Mutations in a minibinder against a Bacillota metallopeptidase family protein

The target was a metallopeptidase family protein from unclassified Bacillota, possibly a single domain of it.

Target sequence: MKIDEFSDYVVYVSEKEIPPILLRDLNMGIHVSPKRLEDNEEKDYYIMGEYIQDELGNQVVLYYGSFQYFLEDEPLNIWHKEIMDTIKHELIHHIEAMAGQEDLSFQEDIEVLNRKKSKQKKSRN

Starting binder sequence: MDRKALLRKLEKIISLIASLARKAEESGDEEAVKELEESIDFLEQLKEMLAEEIEEDEEEEEEN

In silico complex, binder last:
């Protein structure tokens, strides 16, 4: 898979496959880096994705170079599965970060999502 | 937060979304039902992935 195809699929997943409630507070979104990121402690282990929480906000980064190294010439369905699984794994970290605040508004986020859908059910995109 | 507590949090969120989906179905809001059910399916997949990770870690701790 070429990096442009990889990036297009990540955008597709972000827009079509991830529930909007999980994208709340992921204000910087899901990004693709061209880098191959080797793990510092485990040789020949590569970091596929990363959940980053800093003063600018929350984001997920996928490392295309690591996918290319690991997957090489695997068929597209294998690439799609690995991309989705990596995104899912990093989203667990996002949920953990949000839930680590006991006053975290997962329940409130769900209620807000429901109210938005009720008001906007006449308009689809 | 420990991962078992996170697993229970995911279960609560799924239950809340399922309750909202039932209310949307009763009101005939088919688009809301579809979106809420898709959210449940995705969160169930996250829950399964997290549960698998917990099980793997516990197996490593129990091996002597």
């Amino acid at each position: 898979m070429k990096i442009d195809e990889f990036s297009d699929y990540v955008v597709y997943v972000s827009e079509k496959e991830i529930p909007p409630i999980l994208l709340r507070d992921l204000n910087m979104g899901i990004h693709v880096s061209p880098k191959r990121l080797e793990d510092n402690e485990e040789k020949d282990y590569y970091i596929m994705g990363e959940y980053i929480q800093d003063e600018l906000g929350n984001q997920v980064v996928l490392y295309y170079g690591s996918f290319q190294y690991f997957l090489e010439d695997e068929p597209l369905n294998i690439w799609h599965k690995e991309i989705m699984d990596t995104i899912k794994h990093e989203l667990i970290h996002h949920i953990e970060a949000m839930a680590g605040q006991e006053d975290l508004s997962f329940q409130e986020d769900i209620e807000v999502l429901n109210r938005k859908k009720s008001k906007q059910k006449k308009s689809r995109n | 937060m420990d991962r078992k507590a996170l697993l229970r949090k995911l279960e609560k969120i799924i239950s809340l979304i399922a309750s909202l989906a039932r209310k949307a179905e009763e009101s005939g809001d088919e688009e809301a039902v579809k979106e809420l059910e898709e959210s449940i399916d995705f969160l169930e997949q996250l829950k399964e992935m997290l549960a698998e990770e917990i099980e793997e870690d516990e197996e490593e701790e129990e091996e002597n």

All structures and outcomes below were computed rather than measured, and real binding may differ.

The binder bearing K12R was predicted to engage the target as tightly as the parent sequence (the best design so far, here the starting binder). Lys12, in the binder's first helix, had no persistent contact with the target. Arginine preserved its positive charge, but this variant could not be placed reliably enough to assign contacts. The mutation was not kept.

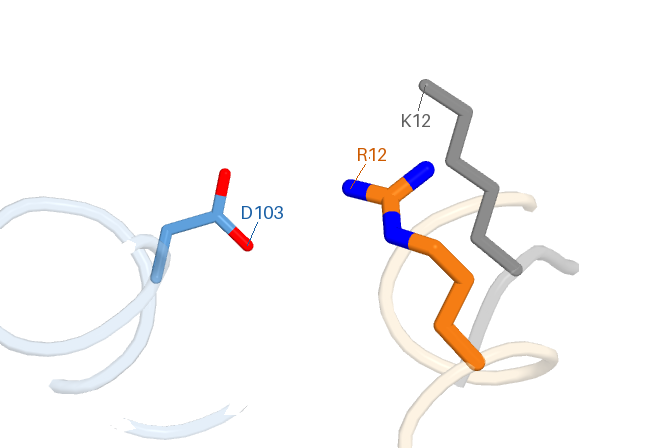
K12R near target Asp103, with the old side chain in gray, the new one in orange and target residues in blue. Here and below, any dashes link polar atoms that lie close in one sampled model; the text counts only contacts that most of the models share.

Under E25K, computed affinity for the target held steady. Neither glutamate nor lysine at this first-helix position made lasting contact with the target, which probably explains why a charge reversal was tolerated. Glu25 stayed.

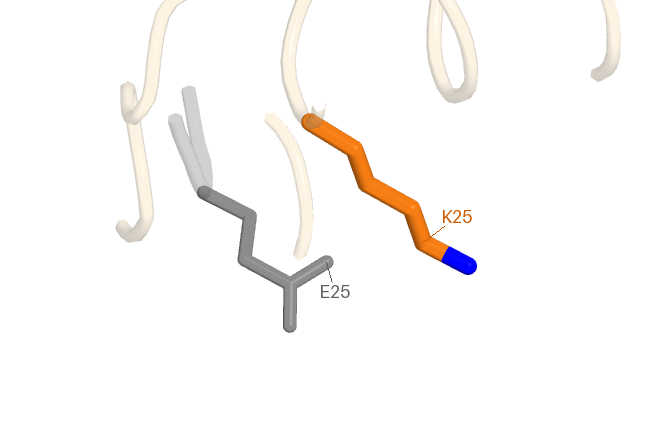
E25K, with no target residue close enough to be drawn.

When E38A was made, predicted binding stayed put. Glu38, in the binder's second helix, had formed no stable contact, and alanine only grazed target Pro19. Little was apparently lost or gained, and the parent sequence was retained.

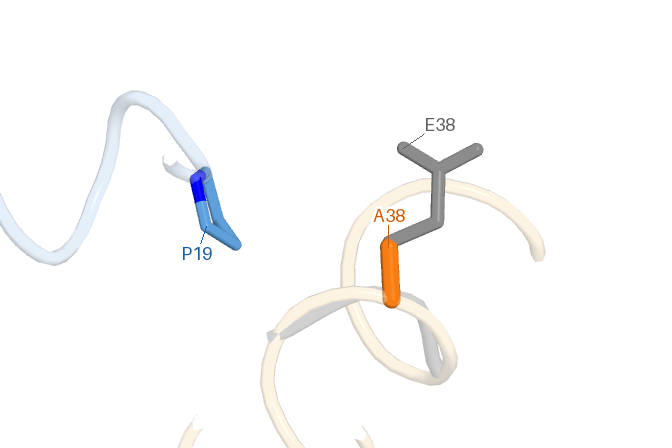
E38A beside target Pro19.

With F42E, the binder's modelled affinity slipped. Phe42, in the second helix, had nestled against target Ile18, Pro19, Leu22, Lys88 and Leu91, whereas the glutamate variant had no dependable placement. A charged carboxylate was probably a poor substitute for an aromatic ring in this largely hydrophobic patch, even with a lysine nearby. Phe42 was kept.

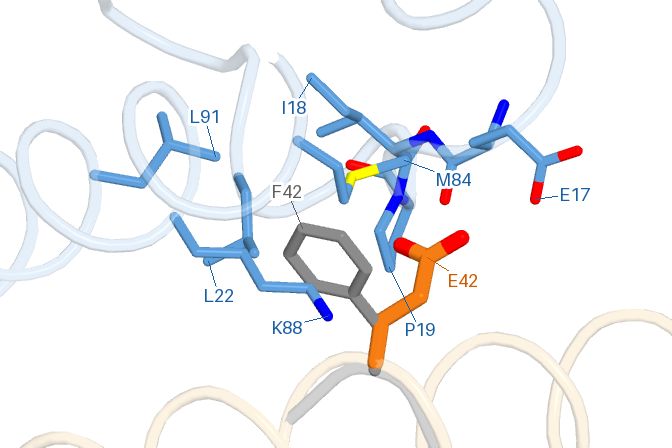
F42E shown on the parent's pose, among target Glu17, Ile18, Pro19, Leu22, Met84, Lys88 and Leu91.

The sequence containing K9L was predicted to bind the target more tightly. Lys9, in the first helix, had rested against target Ala99, while leucine lightly touched both Ile95 and Ala99. The binder also repositioned, and its Leu6 lost contact with target Ile95. An uncharged side chain may have suited these nonpolar neighbours, although such faint contacts explained the gain only in part. This variant became the parent sequence.

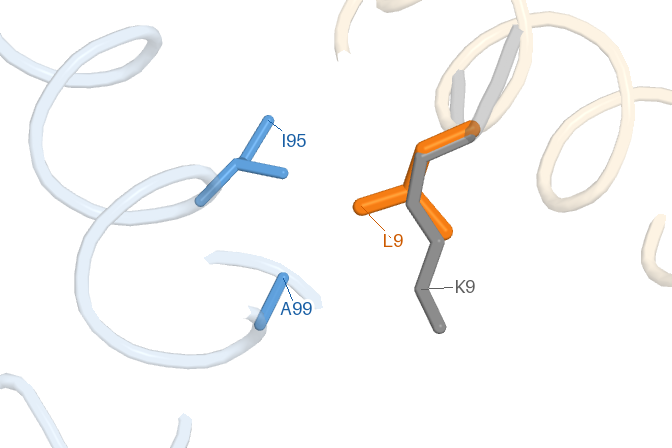
K9L beside target Ile95 and Ala99.

The E38A variant of this new parent was expected to bind the same as the parent did. Neither side chain held a contact with the target. The binder moved and its Met1 came away from target Glu96, at no evident net cost. The mutation was set aside.

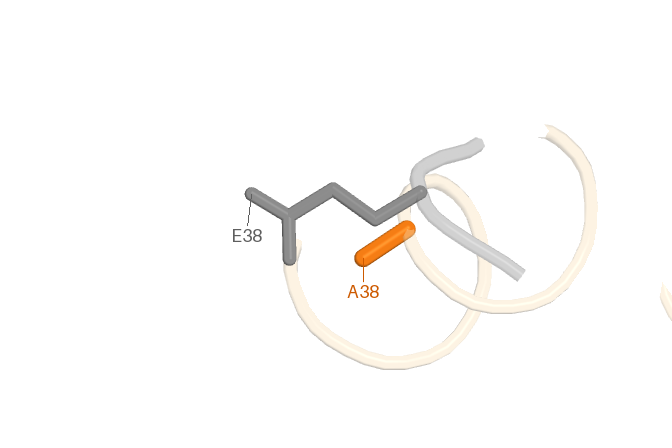
E38A in the Leu9 background, with no target residue close enough to be drawn.

The binder bearing L6N was predicted to engage the target less tightly than the parent sequence. Leu6, early in the first helix, had lain against target Ile92 and Glu96, and the position of the asparagine variant was uncertain. Asparagine is polar and less favorable in helices, so it may have weakened both the packing and the helix. It was not adopted.

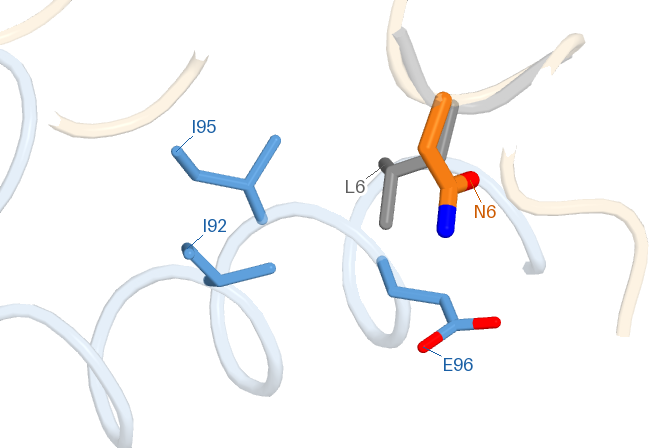
L6N shown on the parent's pose, near target Ile92, Ile95 and Glu96.

Under L6V, modelled affinity went down. The shorter valine still met target Glu96 but no longer reached Ile92. As the binder resettled, its Met1 left target Glu96 and its Leu10 left target Ile95, while binder Leu16 and Leu20 picked up target Ile110 and Asn114, respectively. These new contacts apparently did not compensate, and hydrophobic character alone seemed insufficient at position 6. Leu6 remained.

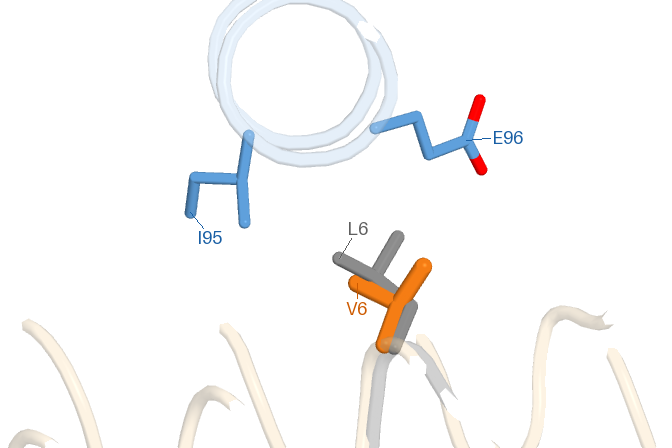
L6V near target Ile95 and Glu96.

When L10I was made, predicted binding to the target went up. Leu10, in the first helix, had pressed against target Ile95, yet isoleucine had no consistent contact after the binder changed position. The contacts did not explain the gain; the differently branched side chain may have altered how the helix was seated. L10I joined K9L in the parent sequence.

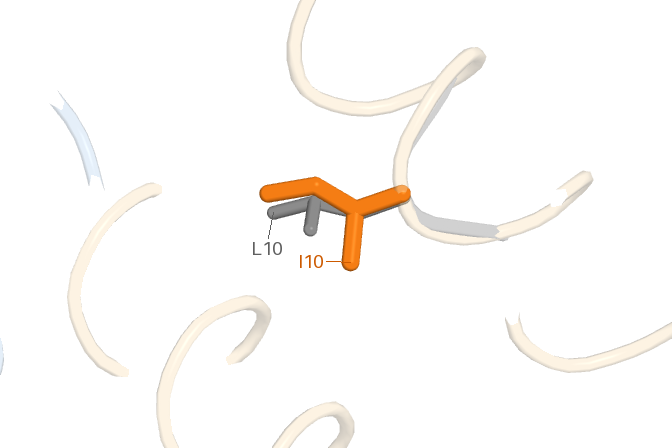
L10I, with no target residue close enough to be drawn.

With D29W, the binder's computed affinity fell sharply. Asp29, in the loop between the helices, had no lasting target contact in this parent, and the tryptophan variant could not be positioned with confidence. Lost contacts therefore offered no explanation. Aspartate often stabilizes turns and helix ends, so a bulky aromatic replacement may have disturbed the binder's own structure. The mutation was discarded.

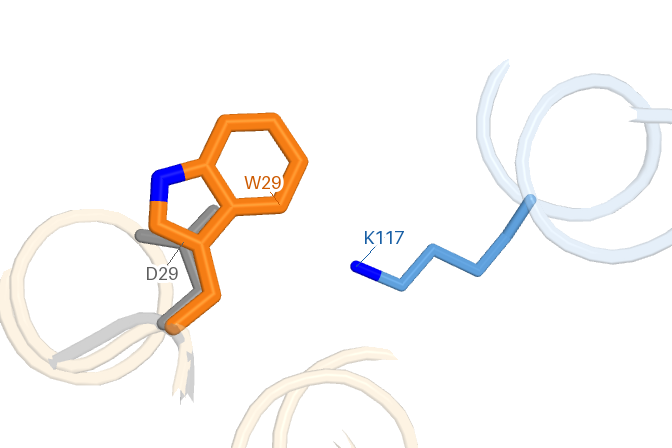
D29W shown on the parent's pose, near target Lys117.

The sequence containing S39V bound the target more tightly in the prediction. Ser39, in the second helix, had contacted target Pro19. Valine kept that contact and added target Ile21, with some movement of the binder. Replacing a small polar group with a branched hydrophobic one probably covered this nonpolar surface better. S39V was carried forward with K9L and L10I.

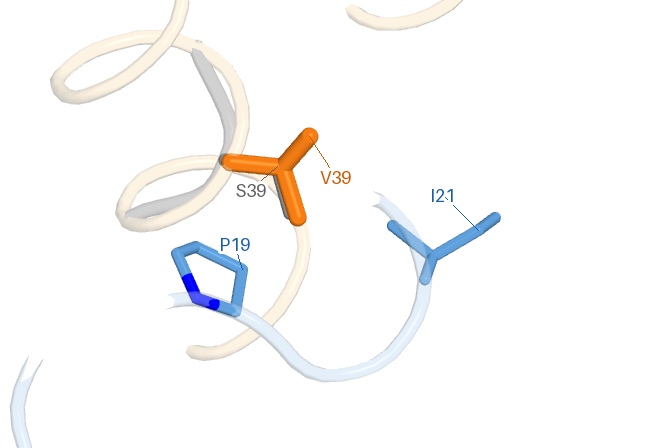
S39V against target Pro19 and Ile21.

Compared with this updated parent, the E38A variant was predicted to bind equally well. Glutamate and alanine both just skimmed target Pro19. Binder Phe42 gained a contact with target Met84, but with no discernible benefit, and Glu38 was retained.

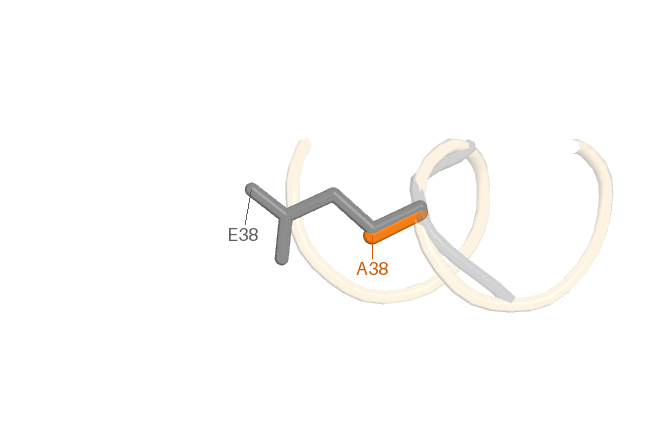
E38A in the Val39 background, with no target residue close enough to be drawn.

The binder bearing I13R was predicted to engage the target more tightly than the parent sequence. Ile13, in the first helix, had only brushed target Ile95, and arginine brushed both Ile95 and Ala99. The binder adjusted its position, and its Phe42 gained target Met84, although that contact had brought no benefit with E38A. A long, charged side chain may have suited the exposed edge of the interface, but no salt bridge was seen and the cause remained unclear. I13R was added to the parent sequence.

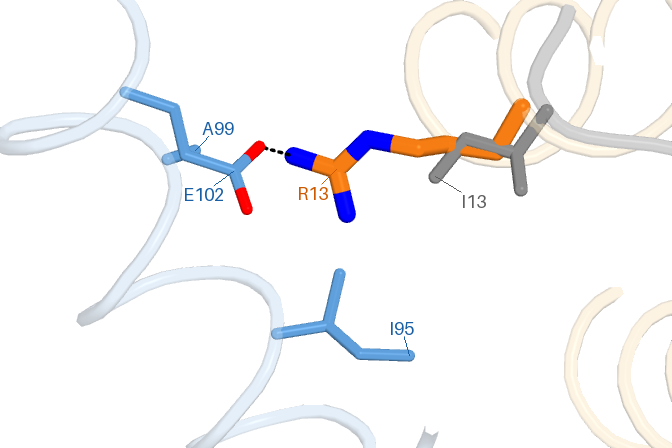
I13R near target Ile95, Ala99 and Glu102.

Under Q45E, expected affinity held steady. Gln45, in the second helix, had lain along target Lys88 and formed a hydrogen bond with it. Glutamate preserved the packing and formed a salt bridge instead. The two polar interactions appeared interchangeable, perhaps because the attraction between charges was offset by the cost of shedding water. Gln45 stayed.

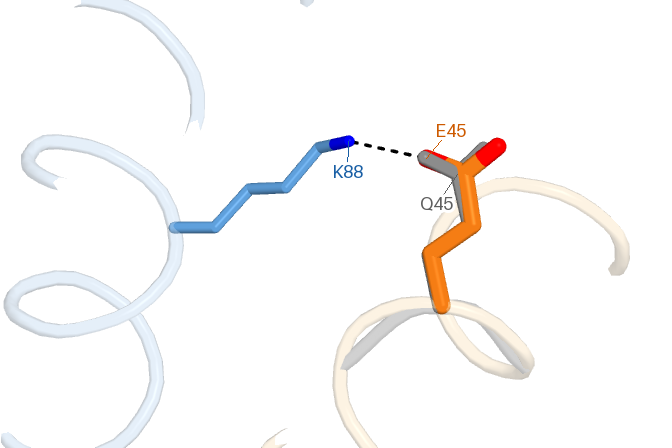
Q45E beside target Lys88.

When L6F was made, modelled binding went down. Leu6 contacted target Glu96 in this parent, and phenylalanine extended to Ile92 and Ile95 as well. Binder Leu9 gained contact with target Ala99, while binder Met1 lost target Glu96. The broader contact was thus no advantage. Together with the asparagine and valine results, this suggested that the site preferred the particular size and shape of leucine, which was kept.

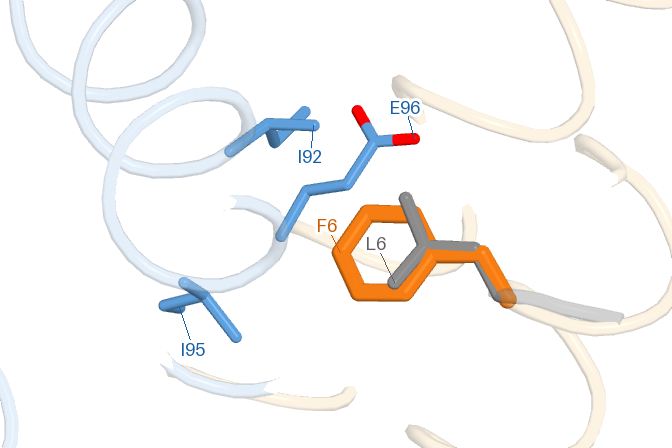
L6F against target Ile92, Ile95 and Glu96.

With I10V, the binder's predicted affinity slipped. Ile10 had made marginal contact with target Ile95 in this parent, and valine, shorter by a carbon, made none that persisted. Since leucine had touched Ile95 more fully and also fared worse than isoleucine, that contact alone could not explain the preference. Both size and branching may have mattered for seating the helix. Ile10 was retained.

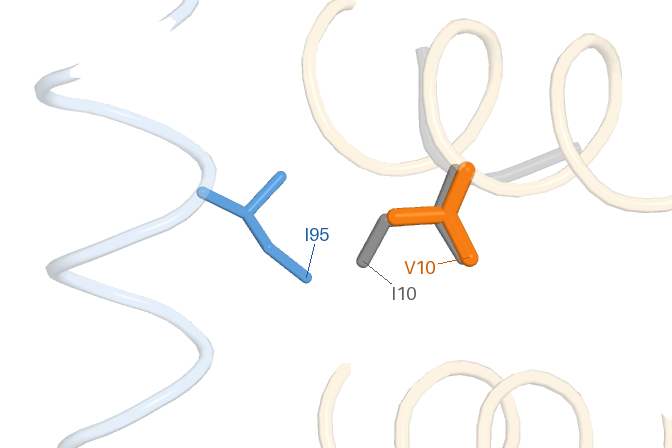
I10V near target Ile95.

The sequence containing M1F was computed to bind the target more loosely. Met1, at the binder's nonhelical N-terminus, had leaned on target Glu96, and phenylalanine contacted both Glu96 and Ala99. The contacts did not account for the loss, though a rigid ring may have fitted less easily than flexible methionine. The mutation was dropped.

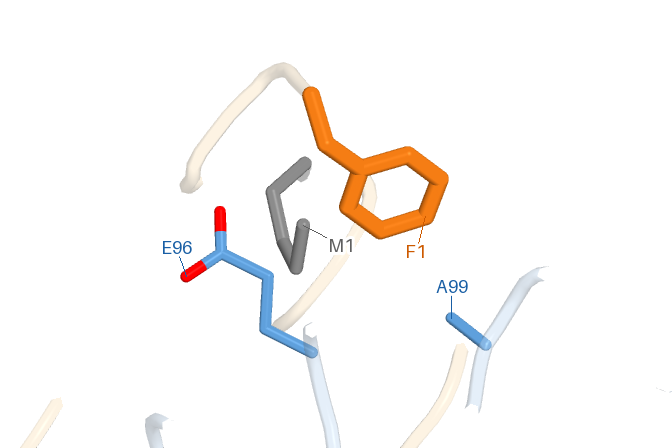
M1F beside target Glu96 and Ala99.

The I40A variant and the parent sequence were predicted to bind the same. Position 40 lay in the second helix next to binder Val39, but neither isoleucine nor alanine there engaged the target consistently, which probably made the truncation harmless to the interface. The parent was unchanged.

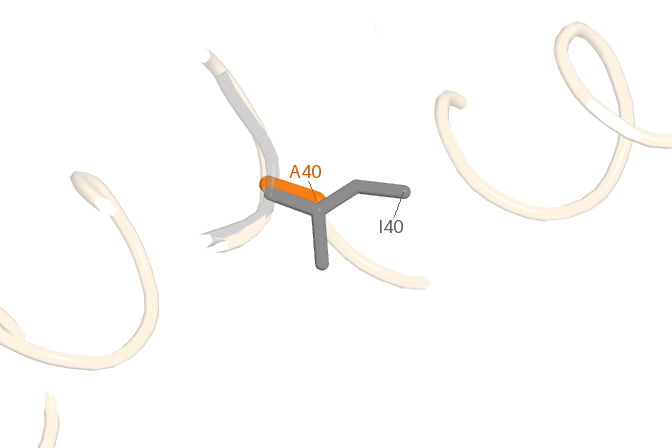
I40A, with no target residue close enough to be drawn.

The binder bearing E38A, now alongside Arg13, was expected to engage the target as tightly as the parent sequence. Both side chains again only grazed target Pro19, consistent with a peripheral position in every background examined. The mutation was not kept.

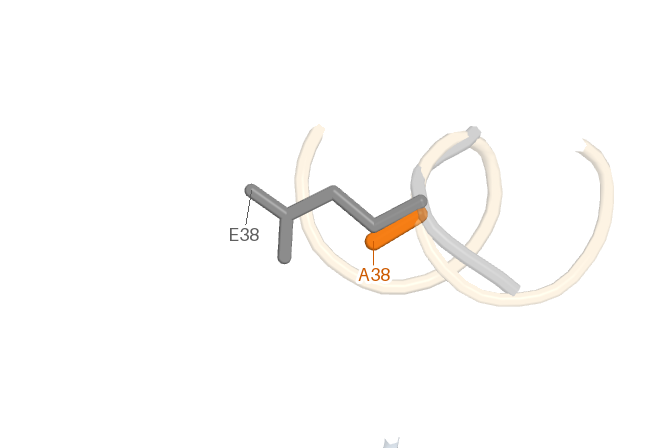
E38A in the Arg13 background, with no target residue close enough to be drawn.

The best design overall combined K9L, L10I, I13R and S39V. It was predicted to bind far more tightly than the starting binder, and its interface was modelled with confidence.

Final binder sequence: MDRKALLRLIEKRISLIASLARKAEESGDEEAVKELEEVIDFLEQLKEMLAEEIEEDEEEEEEN

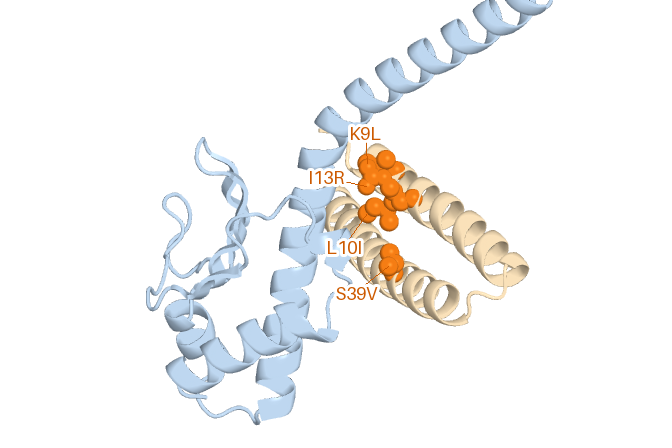
The final complex, with the target in pale blue, the binder in pale orange and the side chains that differ from the start as orange spheres.

The predictions favored a binder whose second helix carried the interface with a hydrophobic face. Binder Phe42 was central, contacting target Ile18, Pro19, Leu22, Met84, Lys88 and Leu91. On one side, binder Val39 covered target Pro19 and Ile21, and binder Leu43 met target Leu22. On the other, binder Leu46, Met49 and Leu50 gathered around target Ile92, with Met49 also reaching Asp85, Lys88 and His89. Polar partners completed this face: glutamine or glutamate at binder position 45 for target Lys88, and binder Glu53 hydrogen-bonded to target His89. Binder positions 43, 46, 49, 50 and 53 were never mutated, so their roles were inferred from contacts alone.

Toward the binder's N-terminus, the predictions favored fit over the extent of contact: Met1 and Leu6 against target Glu96, with Leu9, Ile10 and Arg13 at the margin. The first helix's initial contacts with target Phe106, Gln107, Ile110 and Asn114 appeared dispensable, and the mutations at binder positions 12, 25, 38 and 40 made little difference. The predictions argued against a negative charge at binder position 42, phenylalanine at 1 or 6, asparagine or valine at 6, valine at 10 and, most strongly, tryptophan in place of the loop residue Asp29.